# A nanobody against a lipocalin-like protein

The target is a lipocalin-like protein from Mucilaginibacter. Its site is a surface of beta strands and adjoining loops, where hydrophobic side chains lie among charged ones.

Target sequence: MVANEKTADRVIGKWRMYETVDFQNNDDSAAVKCNVCPEVEFSKNYTGFIKSADAGLFYFKWKIDNDALVIHQNKNGQTNDIMNDGNYKLTLFDNIPIKEMSLTDTVRNIKYILSK

The binder is a 120-residue nanobody with three variable loops, CDR1 to CDR3, numbered straight along its chain.

Starting sequence: QVQLVESGGGLVQPGGSLRLSCAASGFTSRRYRGSWVRQAPGEGFEWVSSINSAGYRKDGDSAKGRFTTSRDDAKNTLYLQMSNLQPEDTGVYYCATPVYSLYDDDEISWGQGTQVTVSS

The predicted pose of the binder on its target:
């Protein structure tokens, strides 16, 4: 419980999703950049949203479970392709002023790179 | 395996300029991003400047107005242009970058450093 709470505190805040890396094709250059990058916010009450110029605004619930980030989208029937429901392997690089985290979807072999 | 090699350090007089380079090899991604970090003798690491994958830069307090980070994506190289150098800028300058992997743990890779000495 305490370890999950400490990890959740490091995730809370507003992030930008600057990269999506798709490993499915073994293409080392498959990283995708954006002109207007999605905003992703993780709130203290374990809700959050993804805001994208193309796809709009999507709400989700989240939690930390055994160092994984678990995403459950809002059940109002809306789906998005930016970030699916599921368990993500979480890595945080937050010892420097530019903070990054990666969320790895091991089912789809996609890694999302977020920065503040 | 990612390897980072810094170069361009040396001895320079106060007020002088240097351009440091950090060449990367073994990348599976074409978009090099990272940080410049320095260490004076007997001191801890101090963050100097960073550039993210989108090209946005963020500078530490000591770098503002004097140092500029840039990159050359074709060469997988980061640069640190330093101007108006002062004796307190003396130290070993390192580059560091996150390395993301599907199967292995993500990690930070570091170069071996290049010495900058500002002295008359």
């Amino acid at each position: 419980m305490v370890a999950n709470e400490k990890t959740a505190d490091r995730v809370i805040g507003k992030w930008r999703m600057y990269e999506t890396v798709d490993f499915q094709n073994n293409d080392d250059s498959a990283a995708v950049k954006c002109n207007v990058c999605p905003e992703v916010e993780f709130s203290k009450n374990y809700t959050g949203f993804i805001k994208s110029a193309d796809a709009g605004l999507f709400y989700f619930k989240w939690k930390i479970d055994n160092d994984a980030l678990v995403i459950h989208q809002n059940k109002n029937g809306q789906t998005n392709d930016i970030m699916n429901d599921g368990n993500y392997k979480l890595t945080l690089f937050d010892n420097i002023p530019i903070k990054e985290m990666s969320l790895t979807d091991t089912v789809r072999n996609i890694k999302y790179i977020l920065s503040k | 395996q990612v390897q980072l090699v810094e170069s361009g350090g040396g001895l320079v007089q106060p007020g002088g300029s240097l351009r440091l380079s950090c060449a990367a090899s073994g990348f599976t991604s074409r978009r090099y991003r990272g940080s410049w970090v320095r260490q004076a003798p007997g001191e801890g690491f101090e963050w100097v400047s960073s550039i993210n994958s989108a090209g946005y830069r963020k500078d530490g307090d000591s770098a503002k107005g004097r140092f500029t980070t840039s990159r050359d994506d074709a060469k997988n190289t980061l640069y640190l242009q330093m101007s108006n150098l002062q004796p307190e800028d003396t130290g070993v300058y390192y580059c560091a970058t996150p390395v993301y992997s599907l199967y292995d743990d993500d990690e930070i890779s570091w170069g071996q450093g290049t010495q900058v000495t500002v002295s008359s």

Every structure and every verdict on binding here is computed, not measured. Each round mutates the working design, the best so far, and is compared with it.

## CDR3 and the strand surface

What happens if CDR3 takes Y to G at position 100, L to Y at 102, D to Q at 105 and D to M at 106? Binder Y100 lies against target F93, S102, K111 and I113 and hydrogen-bonds to E100, while binder L102 touches target F23 and N109. The two aspartates form salt bridges with target K89 and K111, respectively, and D106 also hydrogen-bonds to target T91 and S102. The set is predicted to be deleterious. No reliable pose emerges, perhaps because a ring and two charge pairs vanish together.

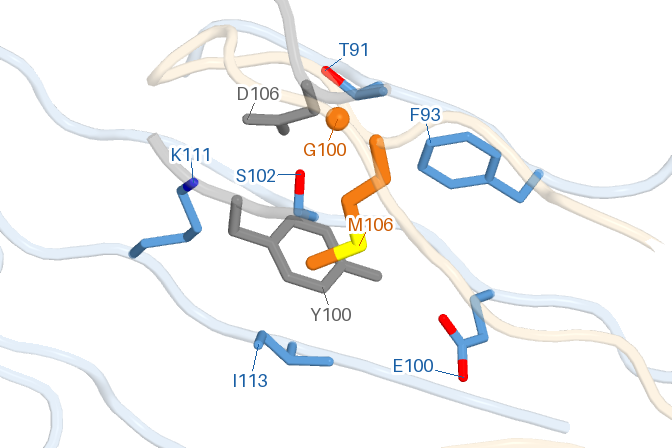
D to M at position 106 and Y to G at 100, with old side chains in gray, new ones in orange and target residues, including F93, E100 and K111, in blue. Throughout, dashed lines are the polar contacts of just the one model drawn; the text goes by what most predictions agree on, which may be fewer bonds.

How about Y to W at position 100, with T to I at 28, S to G at 50 and S to G at 101? Binder T28 grazes target D28 and S29, S50 rests on target I98, and the backbone of S101 hydrogen-bonds to target K111. By the model, this variant is less likely to bind. Its placement is uncertain; tryptophan lacks tyrosine's hydroxyl, and the glycines may loosen the loops.

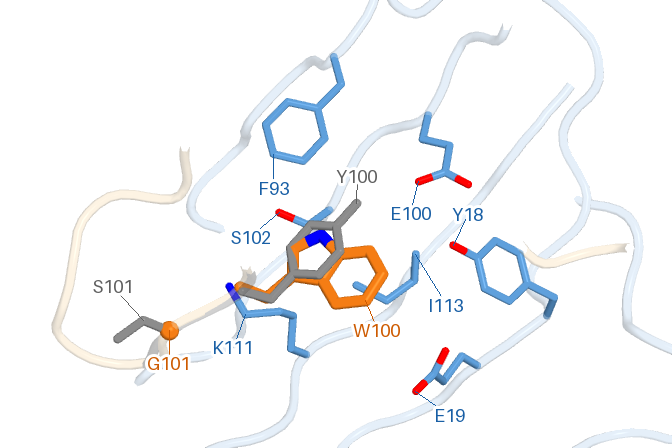
Y to W at position 100 and S to G at 101, near target F93, E100 and K111.

Does Y to W at position 100 fare differently alongside R to E at 30, L to F at 102 and D to Y at 104? Binder R30 and D104 only brush target S29 and K89, whereas L102 sits against target F23 and N109. These mutations are predicted to destabilize the complex. Again there is no dependable pose, and three bulkier residues may crowd CDR3.

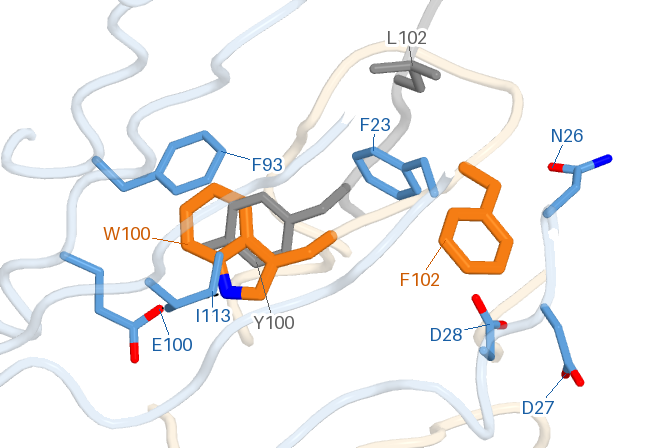
Y to W at position 100 and L to F at 102, with target F23, F93 and I113.

## Charged and polar contacts across the loops

What does S to R at position 29 do alone? This CDR1 serine makes only faint contact with target A31. The mutation is predicted to be neutral and is not kept. The pose shifts, the arginine forms a salt bridge with target D27, and binder R31 leaves the like-charged target K33. These favorable-looking contacts do not explain the lack of gain.

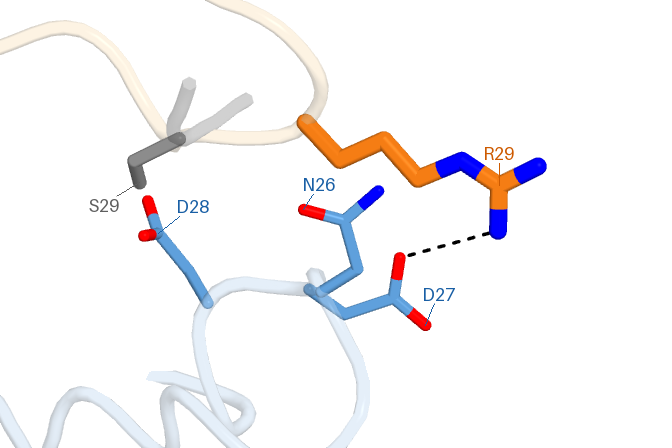
S to R at position 29 beside target D27 and D28, with the old binder overlaid on the new pose.

Can R to W at position 33, S to V at 53 and D to F at 106 replace polar contacts with hydrophobic ones? Binder R33 forms salt bridges with target E19 and E100, S53 touches target E19, and D106 pairs with target K111. The variant is far less likely to bind, by the model. It finds no trustworthy pose, plausibly because those target charges lose their partners.

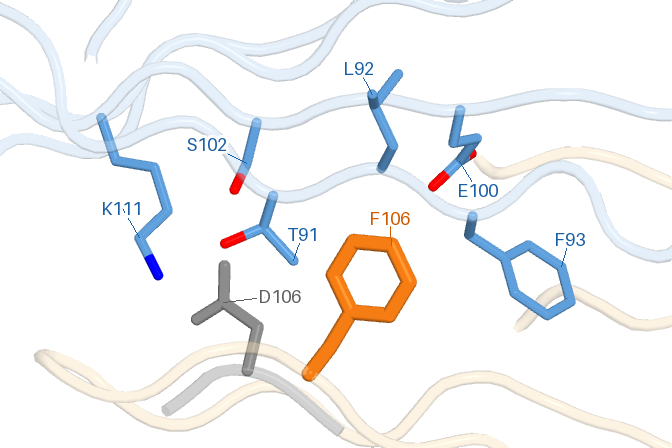
D to F at position 106, among target T91, F93, S102 and K111.

What follows from S to G at position 50, Y to I at 100 and D to A at 106? The serine touches target I98, and the tyrosine and aspartate both reach target F93, S102 and K111. The prediction is strongly deleterious. The model cannot settle on a pose, and none of these smaller side chains can hydrogen-bond.

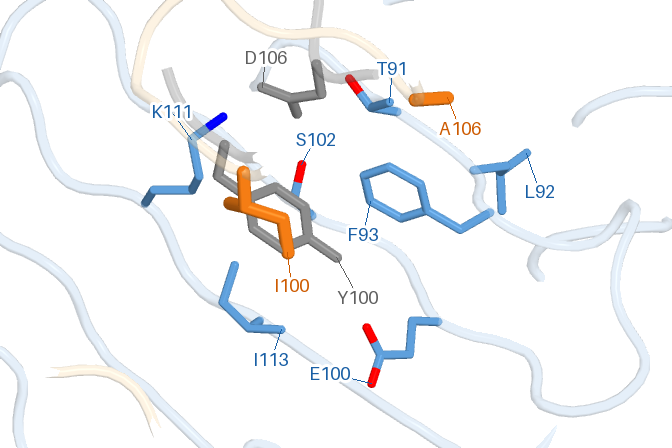
Y to I at position 100 and D to A at 106, with target F93, E100 and K111.

And N to Q at position 52, S to T at 53, Y to E at 100 and E to R at 107? Binder N52 and E107 skim target Y18 and F93, S53 touches target E19, and Y100 hydrogen-bonds to target E100. Together the mutations are predicted to destabilize the complex. The pose is unresolved, though a glutamate in the tyrosine's place could repel target E100.

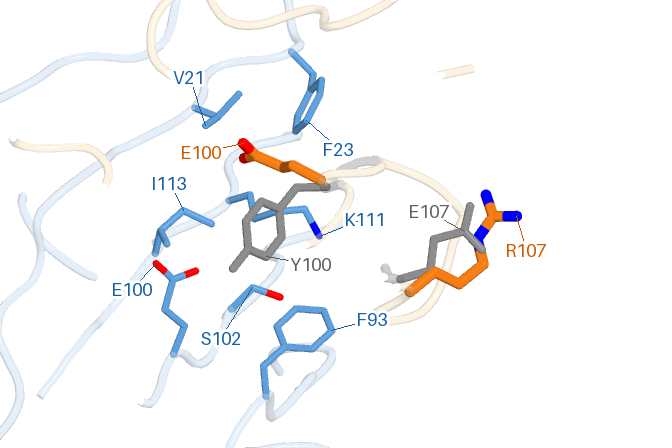
Y to E at position 100 and E to R at 107, overlaid on the earlier pose near target F93, E100 and K111.

What if R to Y at position 33 joins Y to R at 100, D to S at 105 and D to E at 106? Here are the tyrosine that touches target I113 and all the binder's salt bridges, to target E19, E100, K89 and K111. A large destabilization is predicted. With no credible pose, we can only suspect that keeping one negative charge cannot offset the other changes.

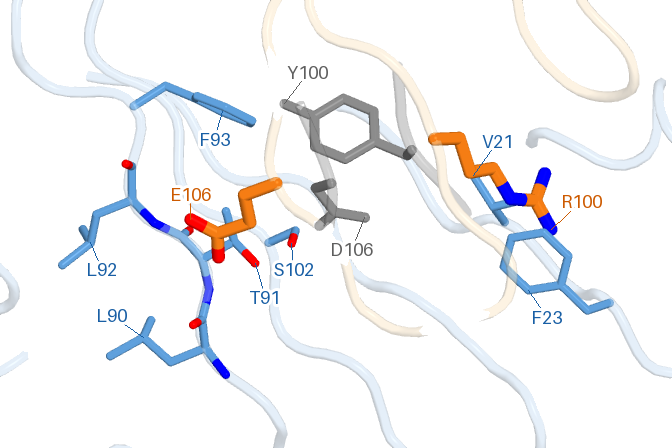
D to E at position 106 and Y to R at 100, overlaid on the earlier pose with target T91, F93 and S102.

How does the site take S to R at positions 35 and 50, Y to I at 56 and D to R at 106? Binder S35 just reaches target I96, while S50, Y56 and D106 meet target I98, Y18 and K111, respectively. The model finds this variant less likely to bind. It cannot be placed reliably; the arginines may face hydrophobic residues or a like charge.

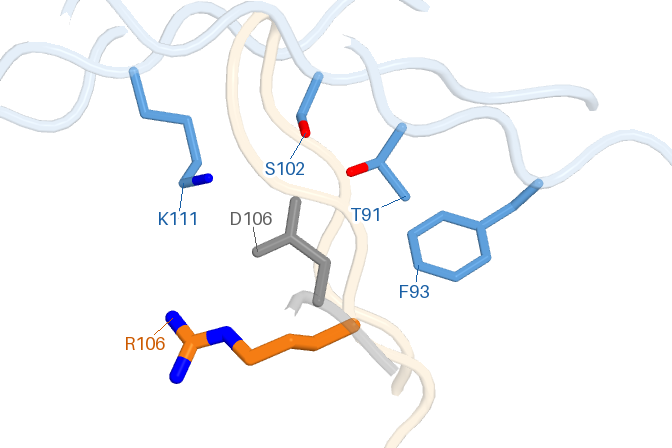
D to R at position 106, overlaid on the earlier pose beside target T91, S102 and K111.

What about R to E at position 31, S to R at 101, D to K at 104 and D to Q at 106? Binder R31 sits against the positive target K33, D104 grazes target K89, and S101 and D106 both engage target K111. The combination is predicted to be deleterious. No firm pose results, and making CDR3 more positive beside two target lysines is a plausible cause.

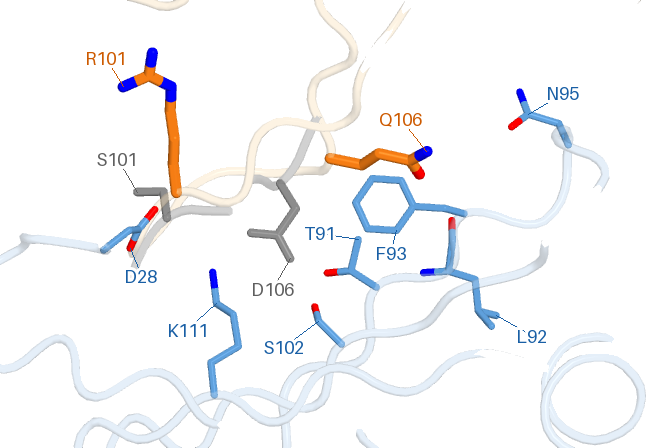
D to Q at position 106 and S to R at 101, with target T91, F93 and K111.

Now, what do R to K at position 33, S to N at 50 and I to L at 108 bring? The arginine pairs with target E19 and E100, the serine touches target I98, and the isoleucine lies on target F93. They are predicted to stabilize the complex, and all enter the working design. The lysine keeps both salt bridges, the leucine stays on F93, and the asparagine touches target P97 and hydrogen-bonds to the backbone of I98. Binder Y103 and E104's predecessor D104 gain backbone hydrogen bonds to target K89, although Y100 leaves target F93 and S102. Adding polar contacts while preserving charge may be what helps, but no mutation is isolated.

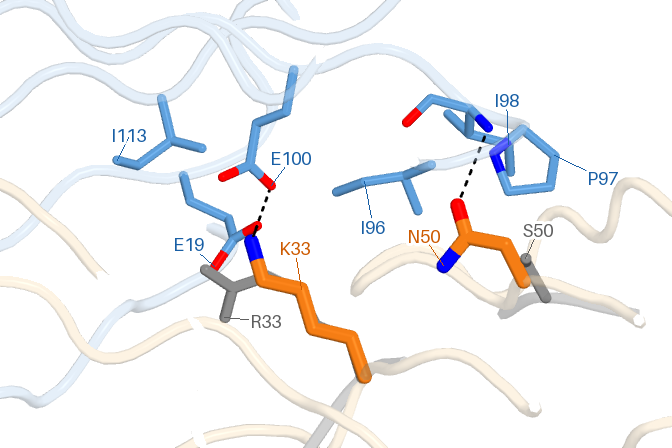
R to K at position 33 and S to N at 50, with target E19, P97, I98 and E100.

## CDR2 and the target's Y18 edge

Is there room for A to Y at position 54, where the alanine touches target Y18? The mutation is predicted to be deleterious. The tyrosine contacts target V32 and K33 and hydrogen-bonds to their backbone, but binder N50 loses its packing on target I98, and S53 its packing on target E19. Binder R31 also returns near the positive target K33. The ring seems to make its contacts at its neighbors' expense.

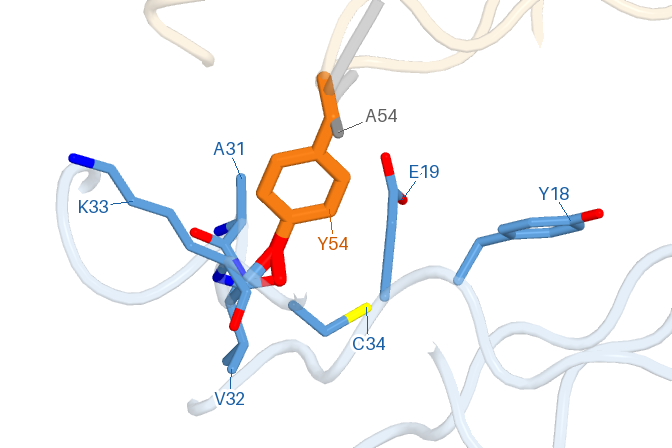
A to Y at position 54 near target Y18, V32 and K33, with the old binder overlaid on the new pose.

What comes of Y to I at position 56, K to Y at 58, P to V at 98 and S to N at 101? In that order, the old residues meet target Y18, P97 and I98, F93, and K111. This variant is more likely to bind, by the model, and becomes the working design. The pose shifts: binder Y58 takes over target Y18, I56 meets target K33, and V98 and N101 keep their predecessors' contacts. Binder K33 loses its salt bridge to target E19, but R31 gains target V21 and the backbone of D22. The new seating may matter more than any one mutation.

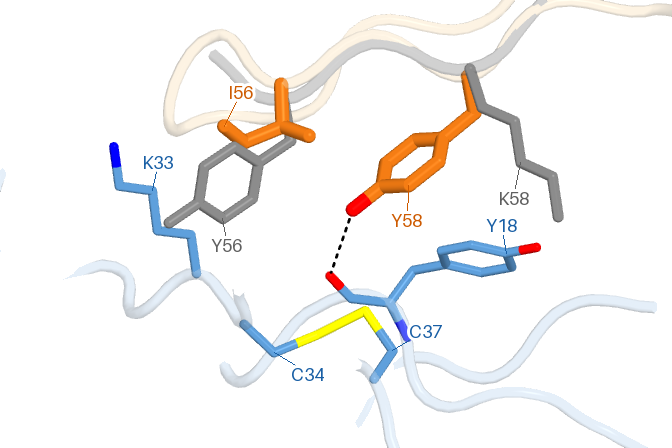
K to Y at position 58 and Y to I at 56, with target Y18 and K33 and the old binder overlaid on the new pose.

## Around the I98 patch and the rim

What does S to Y at position 35 do, given that this CDR1 serine hardly reaches target I98? It is predicted to be beneficial, and the working design adopts it. The ring lies against target I98 and hydrogen-bonds to E100, while framework residues W47 and W110 move onto target P97 and I98. The larger side chain probably fills space the serine left empty.

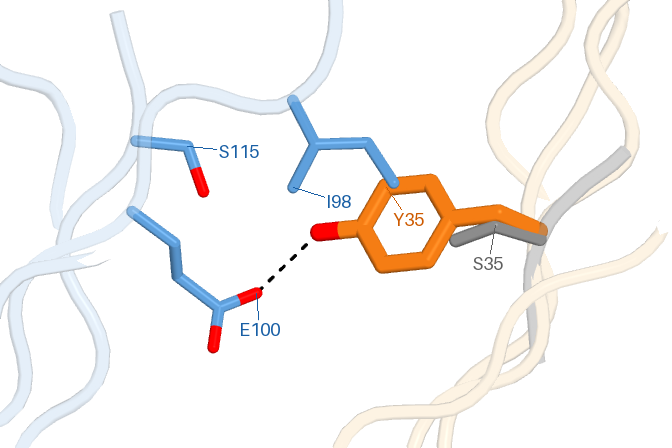
S to Y at position 35, beside target I98 and E100.

Does D to E at position 104 matter, when the aspartate hydrogen-bonds to target K89 through its backbone? The model finds binding about equally likely, so the aspartate stays. Glutamate makes the same bond, which presumably depends little on side-chain length.

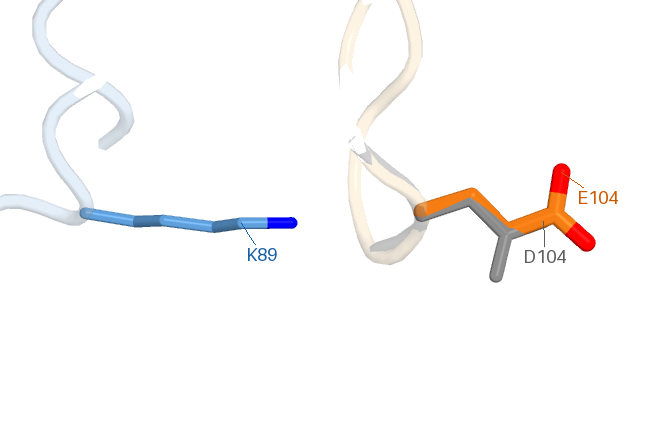
D to E at position 104, beside target K89.

And S to T at position 29, where the serine now just brushes target D28? This is predicted to be neutral and is set aside. The threonine has no lasting target contact, suggesting, as the arginine did earlier, that this position contributes little.

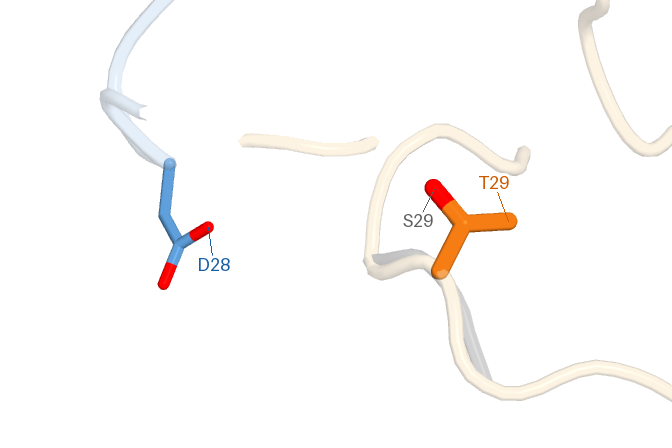
S to T at position 29, near target D28.

What happens with R to L at position 31? The arginine now touches target V21 and F23, hydrogen-bonds to the backbone of D22 and D27, and forms a salt bridge with D28. The mutation is predicted to destabilize the complex. Leucine holds no steady contact, and binder R30 lets go of target D28 as well. Arginine's reach and polar tip appear to anchor this acidic loop.

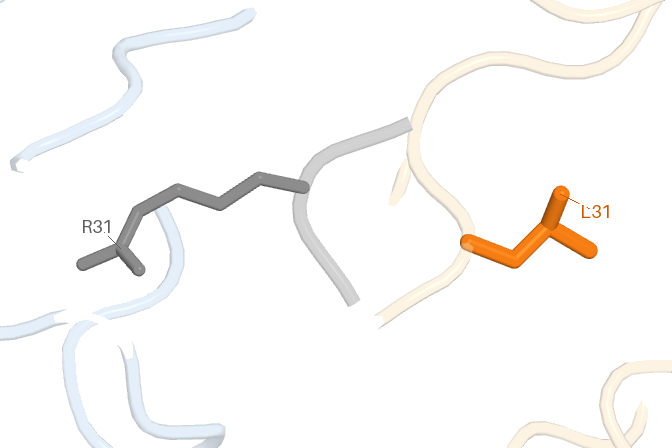
R to L at position 31, with the old binder overlaid on the new pose and no target residue near enough to draw.

How does A to Y at position 54 fare now, joined by S to N at 53, N to Y at 101 and D to E at 104? The alanine touches target A30 and A31, the serine hydrogen-bonds to the backbone of target A31, and the CDR3 pair use their backbones to bond to target K111 and K89. The set is predicted to be beneficial, and all four join the working design. Binder Y54 lies on target D28 and A31 and hydrogen-bonds to the backbone of T20, while I56 and R57 gain contacts along target A31 to K33. Binder Y101 keeps its bond, but N53 and E104 make only slight contact. The earlier pose shift may have made room for the ring, though its share of the gain is unknown.

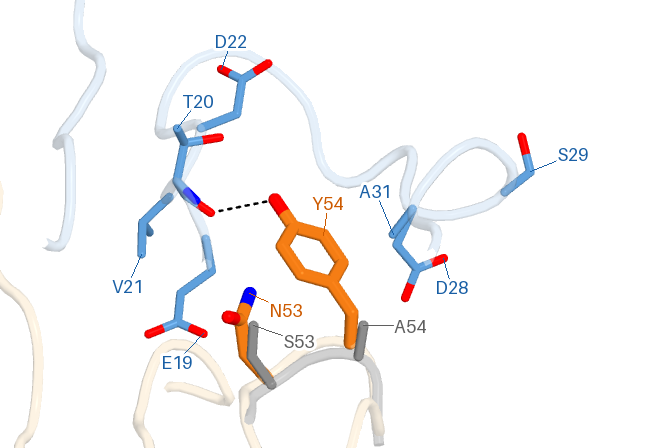
A to Y at position 54 and S to N at 53, with target T20, V21, D28 and A31.

What does Y to F at position 35 reveal about a tyrosine that both touches target I98 and hydrogen-bonds to E100? The mutation is predicted to be neutral, and tyrosine stays. Phenylalanine keeps the I98 contact without the hydrogen bond, so the ring probably supplies most of the benefit.

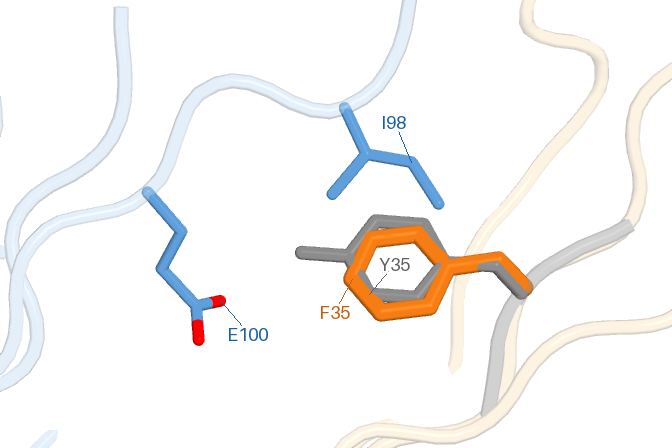
Y to F at position 35, with target I98 and E100.

## The whole interface

The best design is the working design that took Y54, N53, Y101 and E104. By the model, it is far more likely to bind than the starting nanobody, and its interface is predicted with confidence.

Final sequence: QVQLVESGGGLVQPGGSLRLSCAASGFTSRRYKGYWVRQAPGEGFEWVSNINNYGIRYDGDSAKGRFTTSRDDAKNTLYLQMSNLQPEDTGVYYCATVVYYLYEDDELSWGQGTQVTVSS

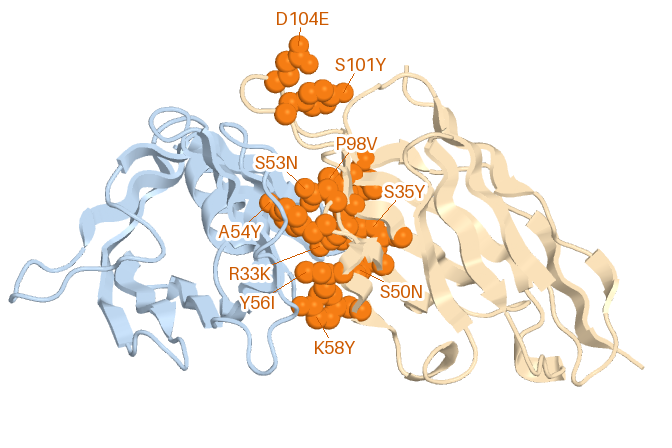
The final complex, with the target in pale blue, the binder in pale orange and side chains that differ from the start as orange spheres.

The predictions favor hydrophobic cover for the target's nonpolar patches. An aromatic ring at binder position 35 meets target I98, the framework covers target P97, and binder V98 and L108 rest on target F93. In the shifted pose, binder Y54, I56 and Y58 line the target's Y18 edge and the loop through K33, although tyrosine at 54 was predicted to be deleterious alone in the earlier pose.

They also favor complementary charge: arginine at binder position 31 by the acidic loop, a positive residue at 33 facing target E19 and E100, and aspartates at 105 and 106 facing target K89 and K111. Binder Y100 spans target V21, E100, K111 and I113. Every variant that replaced binder Y100 or D106 was predicted to be less likely to bind, though neither was changed alone.

The predictions argue against shortening binder R31 to leucine, and against sets of mutations that strip these polar contacts or put positive charges beside the target's lysines. They offer little reward for the changes tried singly at positions 29 and 104.